# Designing a minibinder against an NADPH-dependent FMN reductase-like domain

The target is an NADPH-dependent FMN reductase-like domain-containing protein.

Target sequence: MKVVAFNGSARKDGNTAILINYALSEIRNEGIETELVQLAGQKIHGCRACYKCMENKDKQCAQKDDIANECIQKMIEADGIILGSPTYFGDVSPEMKALIDRSGFVARMNDFLFKRKVGAAIVAVRRAGGIHVFDSINHLFLGAQMIVPGSSYWNIGIGRERGDVEKE

Starting binder sequence: RLEALVETVFDISAQPPRSSGGPSGFRRNVFRFILWLLLVEAEETGDSRPLERFIRRFRRFLRRQ

The two are predicted to dock like this:
């Protein structure tokens, strides 16, 4: 059993990564394999709406000049998917949005490849807008027929000291 | 067998957060994520032992809240 997490932050070691790694450490304590994929510094383009993934039915995007298909394959092979993003102008990072669009389209057009996988959003905020980021990520999960565990509060991390979410 | 464990999963997932005033809500949500992973695995494999072990750990965590 494996969980893959994607960090959409421009900072590999920022607050988003800290929250993700905290979650992954608890997951590893249960003997579950984990992987963290850093999107920082990686090329990932938006979806071009070409529909070739639907036509080819090959579980991949036809656009192959970036990391999207590598990420999509890891998502297909995982039992749990964590998408972590900072809050950039009240929304996900550009790289996270590109991953959402590319992976979501491929999965939907290839018989809901993420069906029954467990999904969670992790959001880092300094002030506000975290709920919108959380919703943007959850739209992928719910549209993909995934299991999104309920919570008594949102998976949004605010620093213990302004911007430092988890030095505990 | 598995049905009794599903009832347990719902029961411990519904535990109120009132016992703590601190930031343990994030950890609780991570535990819920793990709980669902292990429930799905138990259903797919027929081996509920990992789920049963984690339920005990989750109960201990909740008692300390």

Every complex described here is a computed model, and every binding outcome is a prediction rather than a measurement.

## Variant 1

Problem: What happens when the starting binder takes N29T, W36F and L37S?

Solution: Predicted affinity falls sharply, so the starting design remains the parent sequence. Binder L37 lies against target M1, D79 and V118, whereas serine reaches only M1. Likewise, W36 covers target V118, I147 and P149, while phenylalanine here keeps only P149. T29 still hydrogen-bonds to the target, so lost hydrophobic packing seems the likelier cause, although no substitution is tested alone.

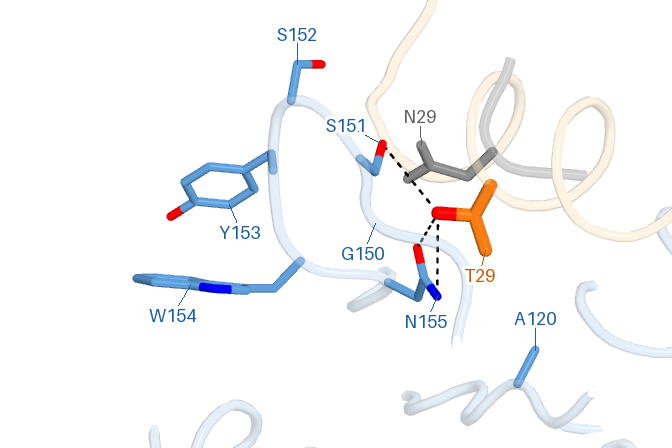
N29T near target S151, Y153 and N155, with the old side chain gray, the new one orange and target residues blue. In every panel, a dashed line is a polar contact in that particular model; some don't hold up in repeat predictions, and the text doesn't count them.

## Variant 2

Problem: How does the binder fare with V30M, L37R and E43R?

Solution: The set is predicted to be severely damaging and is dropped. No reliable binding arrangement emerges, leaving only the old contacts as clues. L37R would bring a charge beside the nonpolar target M1 and V118, and E43R would turn a salt bridge with target R116 into a meeting of like charges.

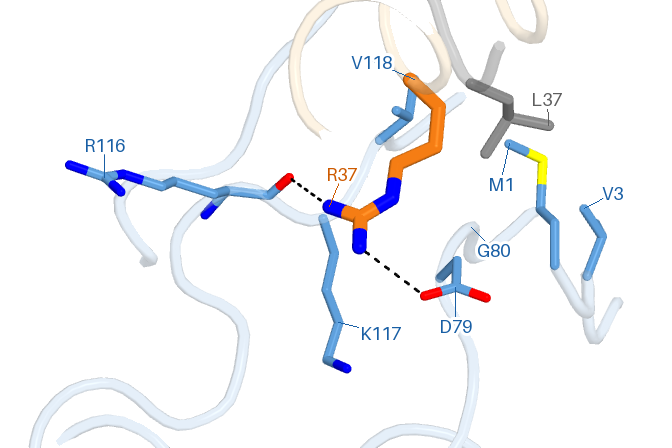
L37R beside target M1, V3, D79 and V118.

## Variant 3

Problem: What follows from P23K, R28N, F31K and F33V, all in the binder's second helix?

Solution: The modelled interface deteriorates, and the parent sequence stays. Binder F33 fills a hydrophobic site lined by target V3, I27, I82, V118 and A120, but valine only grazes its edge. K23 gains contact with target Y22, and K31 a salt bridge to target E26. These additions apparently cannot repay the loss of the ring.

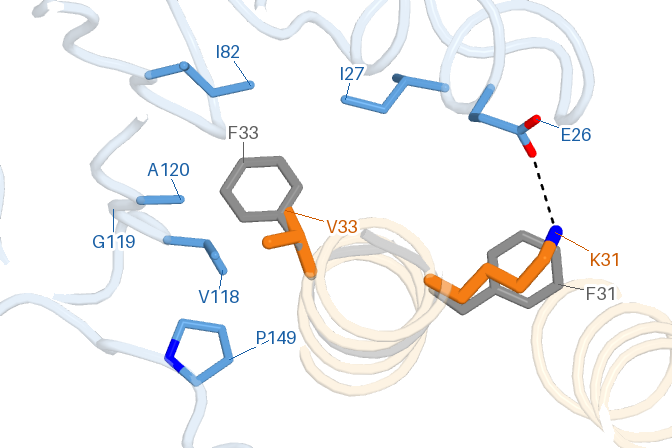
F33V and F31K among target E26, I27, I82, V118 and A120.

## Variant 4

Problem: Which way do R27Q, N29R and L37F move the prediction?

Solution: Predicted affinity holds about level, and the substitutions are not kept. Binder F37 retains leucine's partners and adds target V3, I32 and G80, but neighbouring W36 loses target V118 and I147. Q27 trades a salt bridge for hydrogen bonds to target Y22 and E26, while R29 gives up asparagine's hydrogen bonds. Gains and losses may simply cancel.

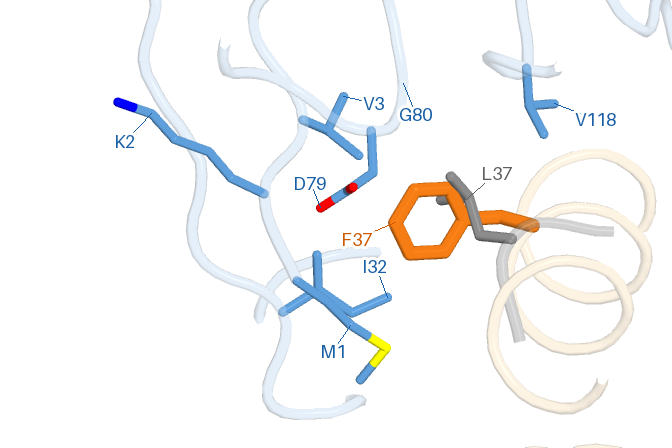
L37F with target M1, V3, I32, D79, G80 and V118.

## Variant 5

Problem: What should we expect from R32H, I34W, L37Y and E41D?

Solution: The result is a large predicted loss, and nothing carries forward. The binder cannot be placed with confidence. In the parent sequence, I34 sits against the target helix at E26, I27 and E30, with L37 a turn further along the binder. Two bulky aromatics may overcrowd this stretch, though there are no new contacts to confirm it.

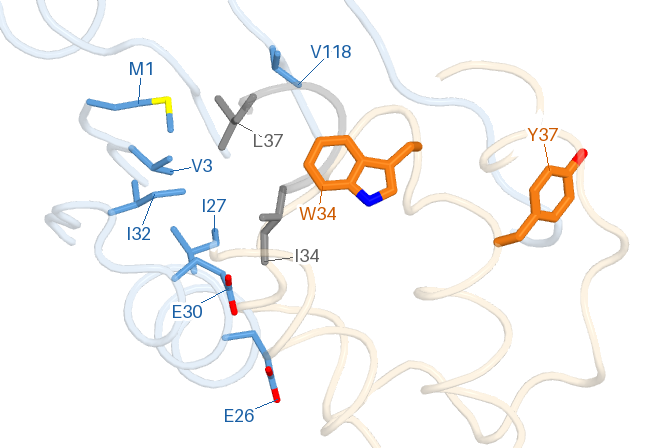
L37Y and I34W, laid onto the parent sequence's pose, near target M1, I27, E30 and V118.

## Variant 6

Problem: Suppose the binder carries R28F, V30I, R32K and E41K. What changes?

Solution: Predicted binding hardly moves, so the parent sequence stands. The binder shifts on the target. Where R28 only brushes target S152, F28 meets target A23, A120, I122 and N155. I30 adds target Y22, and K41 pairs with target D79. However, binder R27 loses its salt bridge to target E26 and its contact with Y22, perhaps offsetting the new interactions.

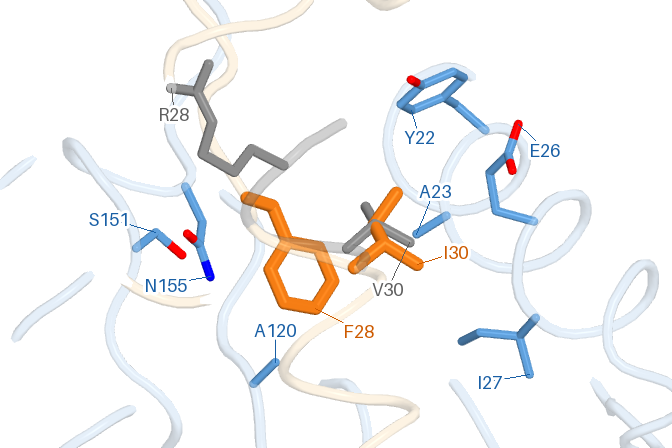
V30I and R28F near target Y22, A23, E26, A120 and N155.

## Variant 7

Problem: How much do N29E, E43Q, P50A and R57E matter?

Solution: They are predicted to be tolerated, without a gain, and are left behind. Binder position 43 loses its salt bridge to target R116. Position 57, in the third helix, loses bridges to target E26 and E30 and now sets a negative charge near E30. E29 finds a hydrogen bond to target S151. The contacts do not explain so mild an outcome, though exposed salt bridges often contribute little.

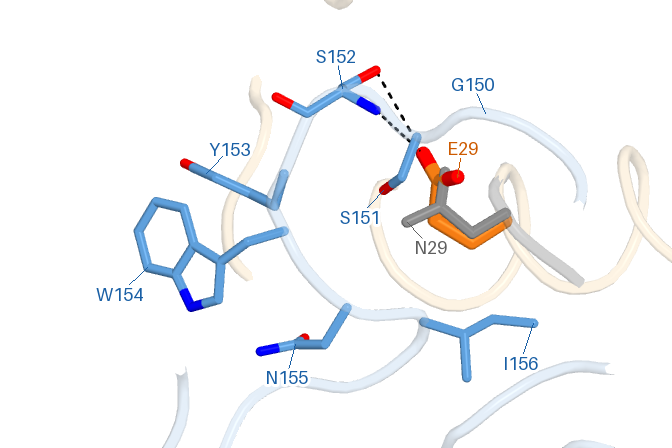
N29E beside target S151, Y153 and N155.

## Variant 8

Problem: What is the effect of R27V, V30A and R32E?

Solution: The modelled interface is about as good as before, and the parent sequence is retained. Binder V27 loses the salt bridge to target E26 but still touches that residue. A30 keeps target A23 and E26, and E32 keeps target S151 despite its reversed charge. This suggests that neither arginine is essential.

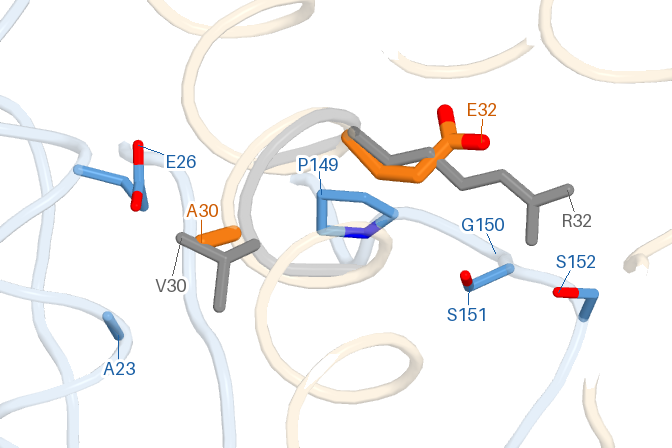
R32E and V30A with target A23, E26 and S151.

## Variant 9

Problem: Where do W36L, L37W and R57H leave the design?

Solution: They are predicted to weaken binding greatly and are discarded. The model gives no trustworthy placement. Leucine may cover target V118, I147 and P149 less well than binder W36 does, and tryptophan may be too large for the site at target M1, D79 and V118.

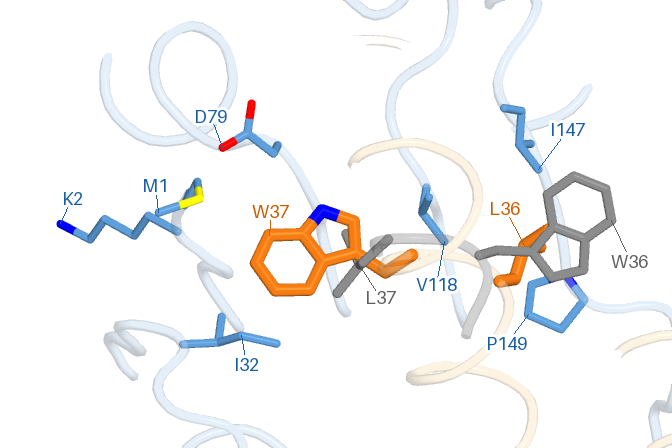
L37W and W36L near target M1, D79, V118, I147 and P149.

## Variant 10

Problem: What do N29Y, R32K and R57K do together?

Solution: Predicted affinity rises, and this variant becomes the parent sequence. Binder N29 hydrogen-bonds to target Y153 and N155 in a loop, whereas tyrosine reaches a target strand, resting on A120 and bonding to the backbone of A121. K32 exchanges contact with target S151 for a hydrogen bond to the G150 backbone, and K57 keeps only the bridge to target E30. Tyrosine's pairing of a ring with a polar tip plausibly helps, but the credit belongs to the set.

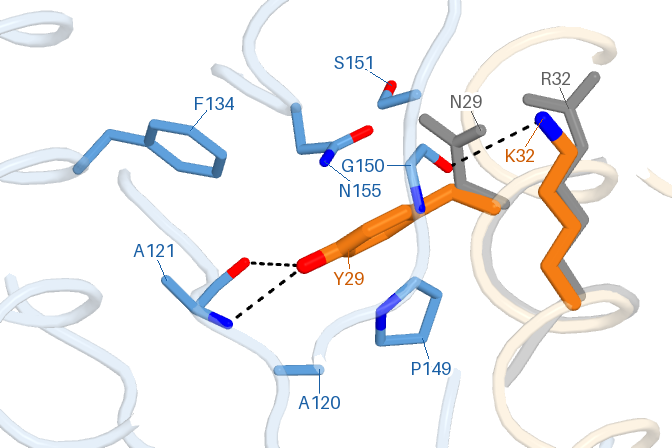
N29Y and R32K among target A120, A121, G150, S151 and N155.

## Variant 11

Problem: How does this parent sequence respond to A4E, E7R, Y29E and E41D?

Solution: There is no appreciable predicted change, and none of them is adopted. Binder positions 4 and 7, in the first helix, make no lasting target contact, and D41 still touches target M1. E29 gives up tyrosine's contacts for target I158. New hydrogen bonds from the binder's S19 backbone to target Y153, and from binder K32 to target S152, may compensate.

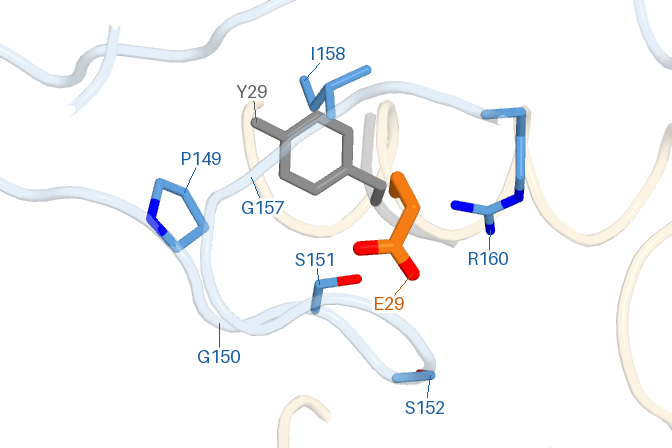
Y29E near target S151, S152 and I158.

## Variant 12

Problem: What comes of P23I, V30I, W36F and P50A?

Solution: The modelled interface improves, and all four enter the parent sequence. Binder position 23 moves its contact from target E168 to Y22, whose ring suits a nonpolar partner. I30 rests on target A23 but no longer on E26, and A50 stays clear of the target. F36 keeps target V118, I147 and P149, unlike in variant 1, where it accompanies N29T and L37S. A better fit along the target helix may explain the gain, though no substitution is isolated.

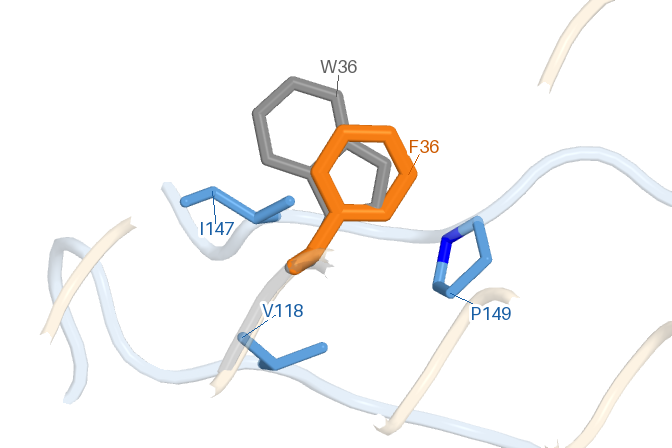
W36F against target V118, I147 and P149.

## Variant 13

Problem: What difference do P16Q, E41K and S48T make?

Solution: Predicted affinity is essentially unchanged, as is the choice of parent sequence. Binder loop positions 16 and 48 have no stable target partner before or after. K41 touches target M1 just as glutamate does, suggesting that this contact depends little on charge.

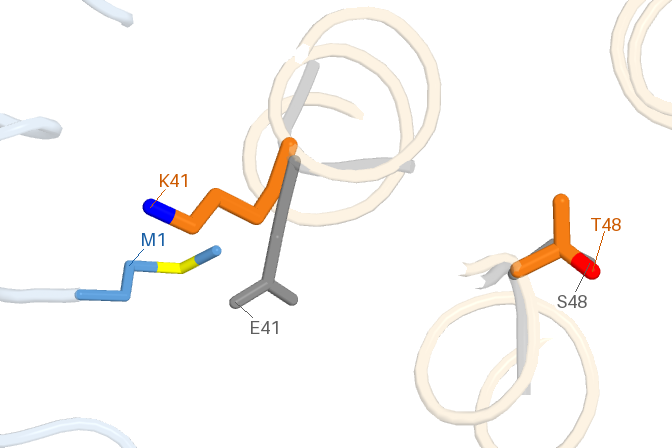
E41K and S48T, shown with target M1.

## Variant 14

Problem: How do F26L, Y29A and F54N play out?

Solution: They bring a predicted loss and are set aside. Binder F26 spans target L19, Y22, A23 and I122, while leucine keeps only L19 and Y22. A29 loses all of tyrosine's contacts, and binder R27 lets go of target E26. N54 adds a hydrogen bond to target E30, which probably cannot make up for the thinner packing.

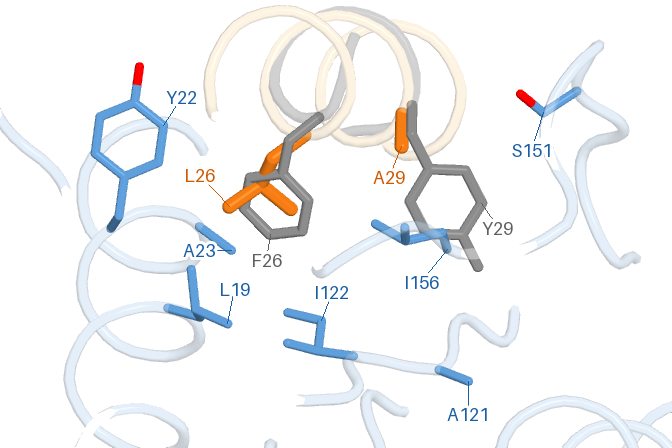
F26L and Y29A among target L19, Y22, A23, A121 and I122.

## Variant 15

Problem: What happens with S20Y, G22H, R27N and Y29Q?

Solution: Predicted affinity falls, and the parent sequence stays in place. In the binder's loop, Y20 only skims the target, while H22 gains target Y153, I156 and I158. However, Q29 leaves target A120 and A121 for N155, N27 loses the bridge to target E26, and binder I23 loses target Y22. Since positions 27 and 29 each accept other changes, the combined losses may be what matters.

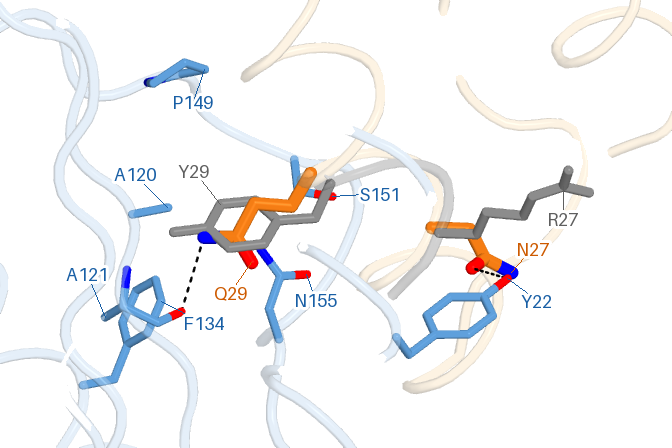
Y29Q and R27N near target Y22, A120, A121 and N155.

## Variant 16

Problem: What would you predict for I23F, Y29D and E41D?

Solution: This combination is predicted to weaken binding and is not retained. Binder F23 and D41 keep their respective target partners, Y22 and M1. D29 hydrogen-bonds to target S152 in place of A121, and the binder shifts. Aspartate's short reach may matter, since the longer glutamate is tolerated alongside E41D in variant 11, but I23F could also contribute.

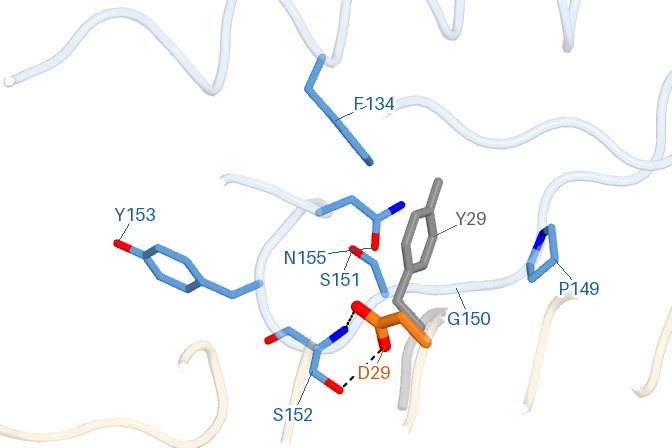
Y29D beside target S151, S152 and N155.

## Variant 17

Problem: How does the design do with I23T, I30Y and I34M?

Solution: The modelled interface deteriorates, leaving the parent sequence as it is. Binder T23 abandons target Y22 for hydrogen bonds to the E168 backbone, and M34 adds target I32. Y30 extends to target I82, A120 and I122, while binder F26 loses I122 and Y29 loses its bond to target A121. The new ring seems to compete for space its neighbours already use.

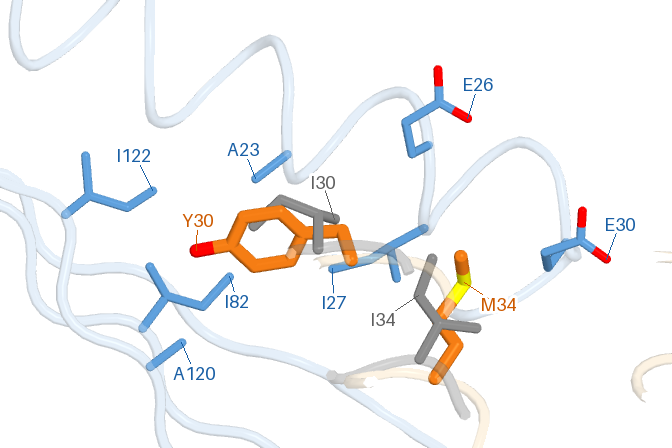
I30Y and I34M among target A23, I27, I82, A120 and I122.

## Variant 18

Problem: What results from R27P, F31V, I34K and E43F?

Solution: Predicted affinity falls steeply, and the set is rejected. With no dependable complex to inspect, the reasons are tentative. P27 may disrupt the binder's second helix, K34 would place a charge against the nonpolar target I27, and the salt bridges from positions 27 and 43 to target E26 and R116 can no longer form.

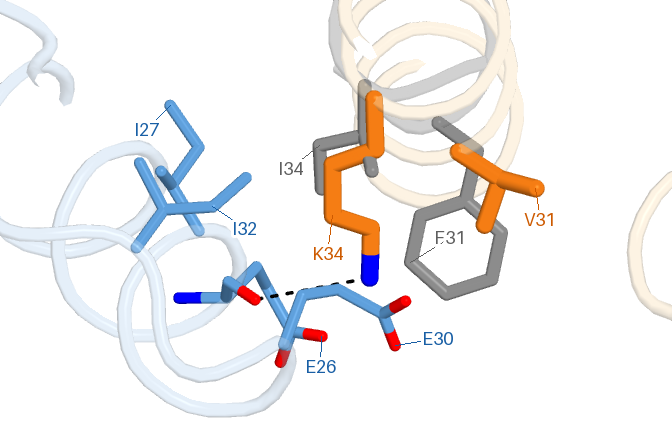
I34K and F31V near target E26, I27, E30 and I32.

## What the target asks of a binder

The best design is variant 12, a predicted gain over the start that carries P23I, N29Y, V30I, R32K, W36F, P50A and R57K.

Final sequence: RLEALVETVFDISAQPPRSSGGISGFRRYIFKFILFLLLVEAEETGDSRALERFIRKFRRFLRRQ

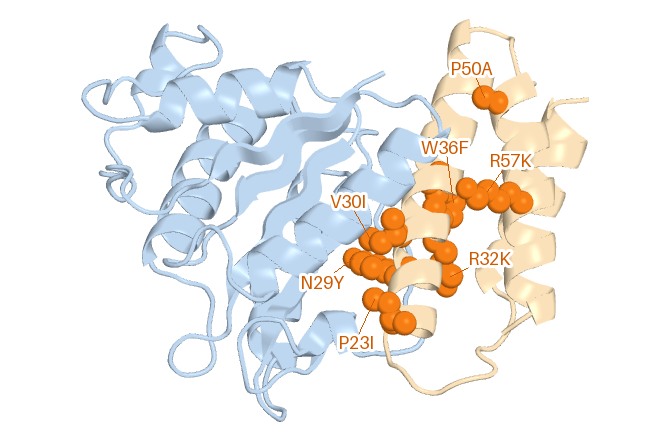
The whole final complex, with the target pale blue, the binder pale orange and side chains that differ from the start as orange spheres.

The predictions favor a hydrophobic face on the binder's second helix, although each preference is inferred from grouped substitutions. At its centre, F33 fills the site around target V3, I27, I82 and V118. Binder F26 covers target L19, Y22 and I122, and a phenylalanine or tryptophan at 36 covers target V118, I147 and P149. Isoleucines at binder positions 23, 30 and 34 suit the target helix, while position 37 takes leucine or phenylalanine beside target M1 and V118.

At the edges, the models favor binder Y29 and K32, which hydrogen-bond to the target backbone at A121 and G150 respectively, though glutamate at 29 is tolerated. Charge at 41 and the salt bridges from binder positions 27, 43 and 57 appear more negotiable.

The predictions argue against shrinking binder F26 or F33, crowding positions 30 and 34 with large aromatics, putting a charge at 34, or introducing proline at 27. Serine, arginine, tyrosine and tryptophan at 37 are also best avoided, since each appears only in a variant with a large predicted loss.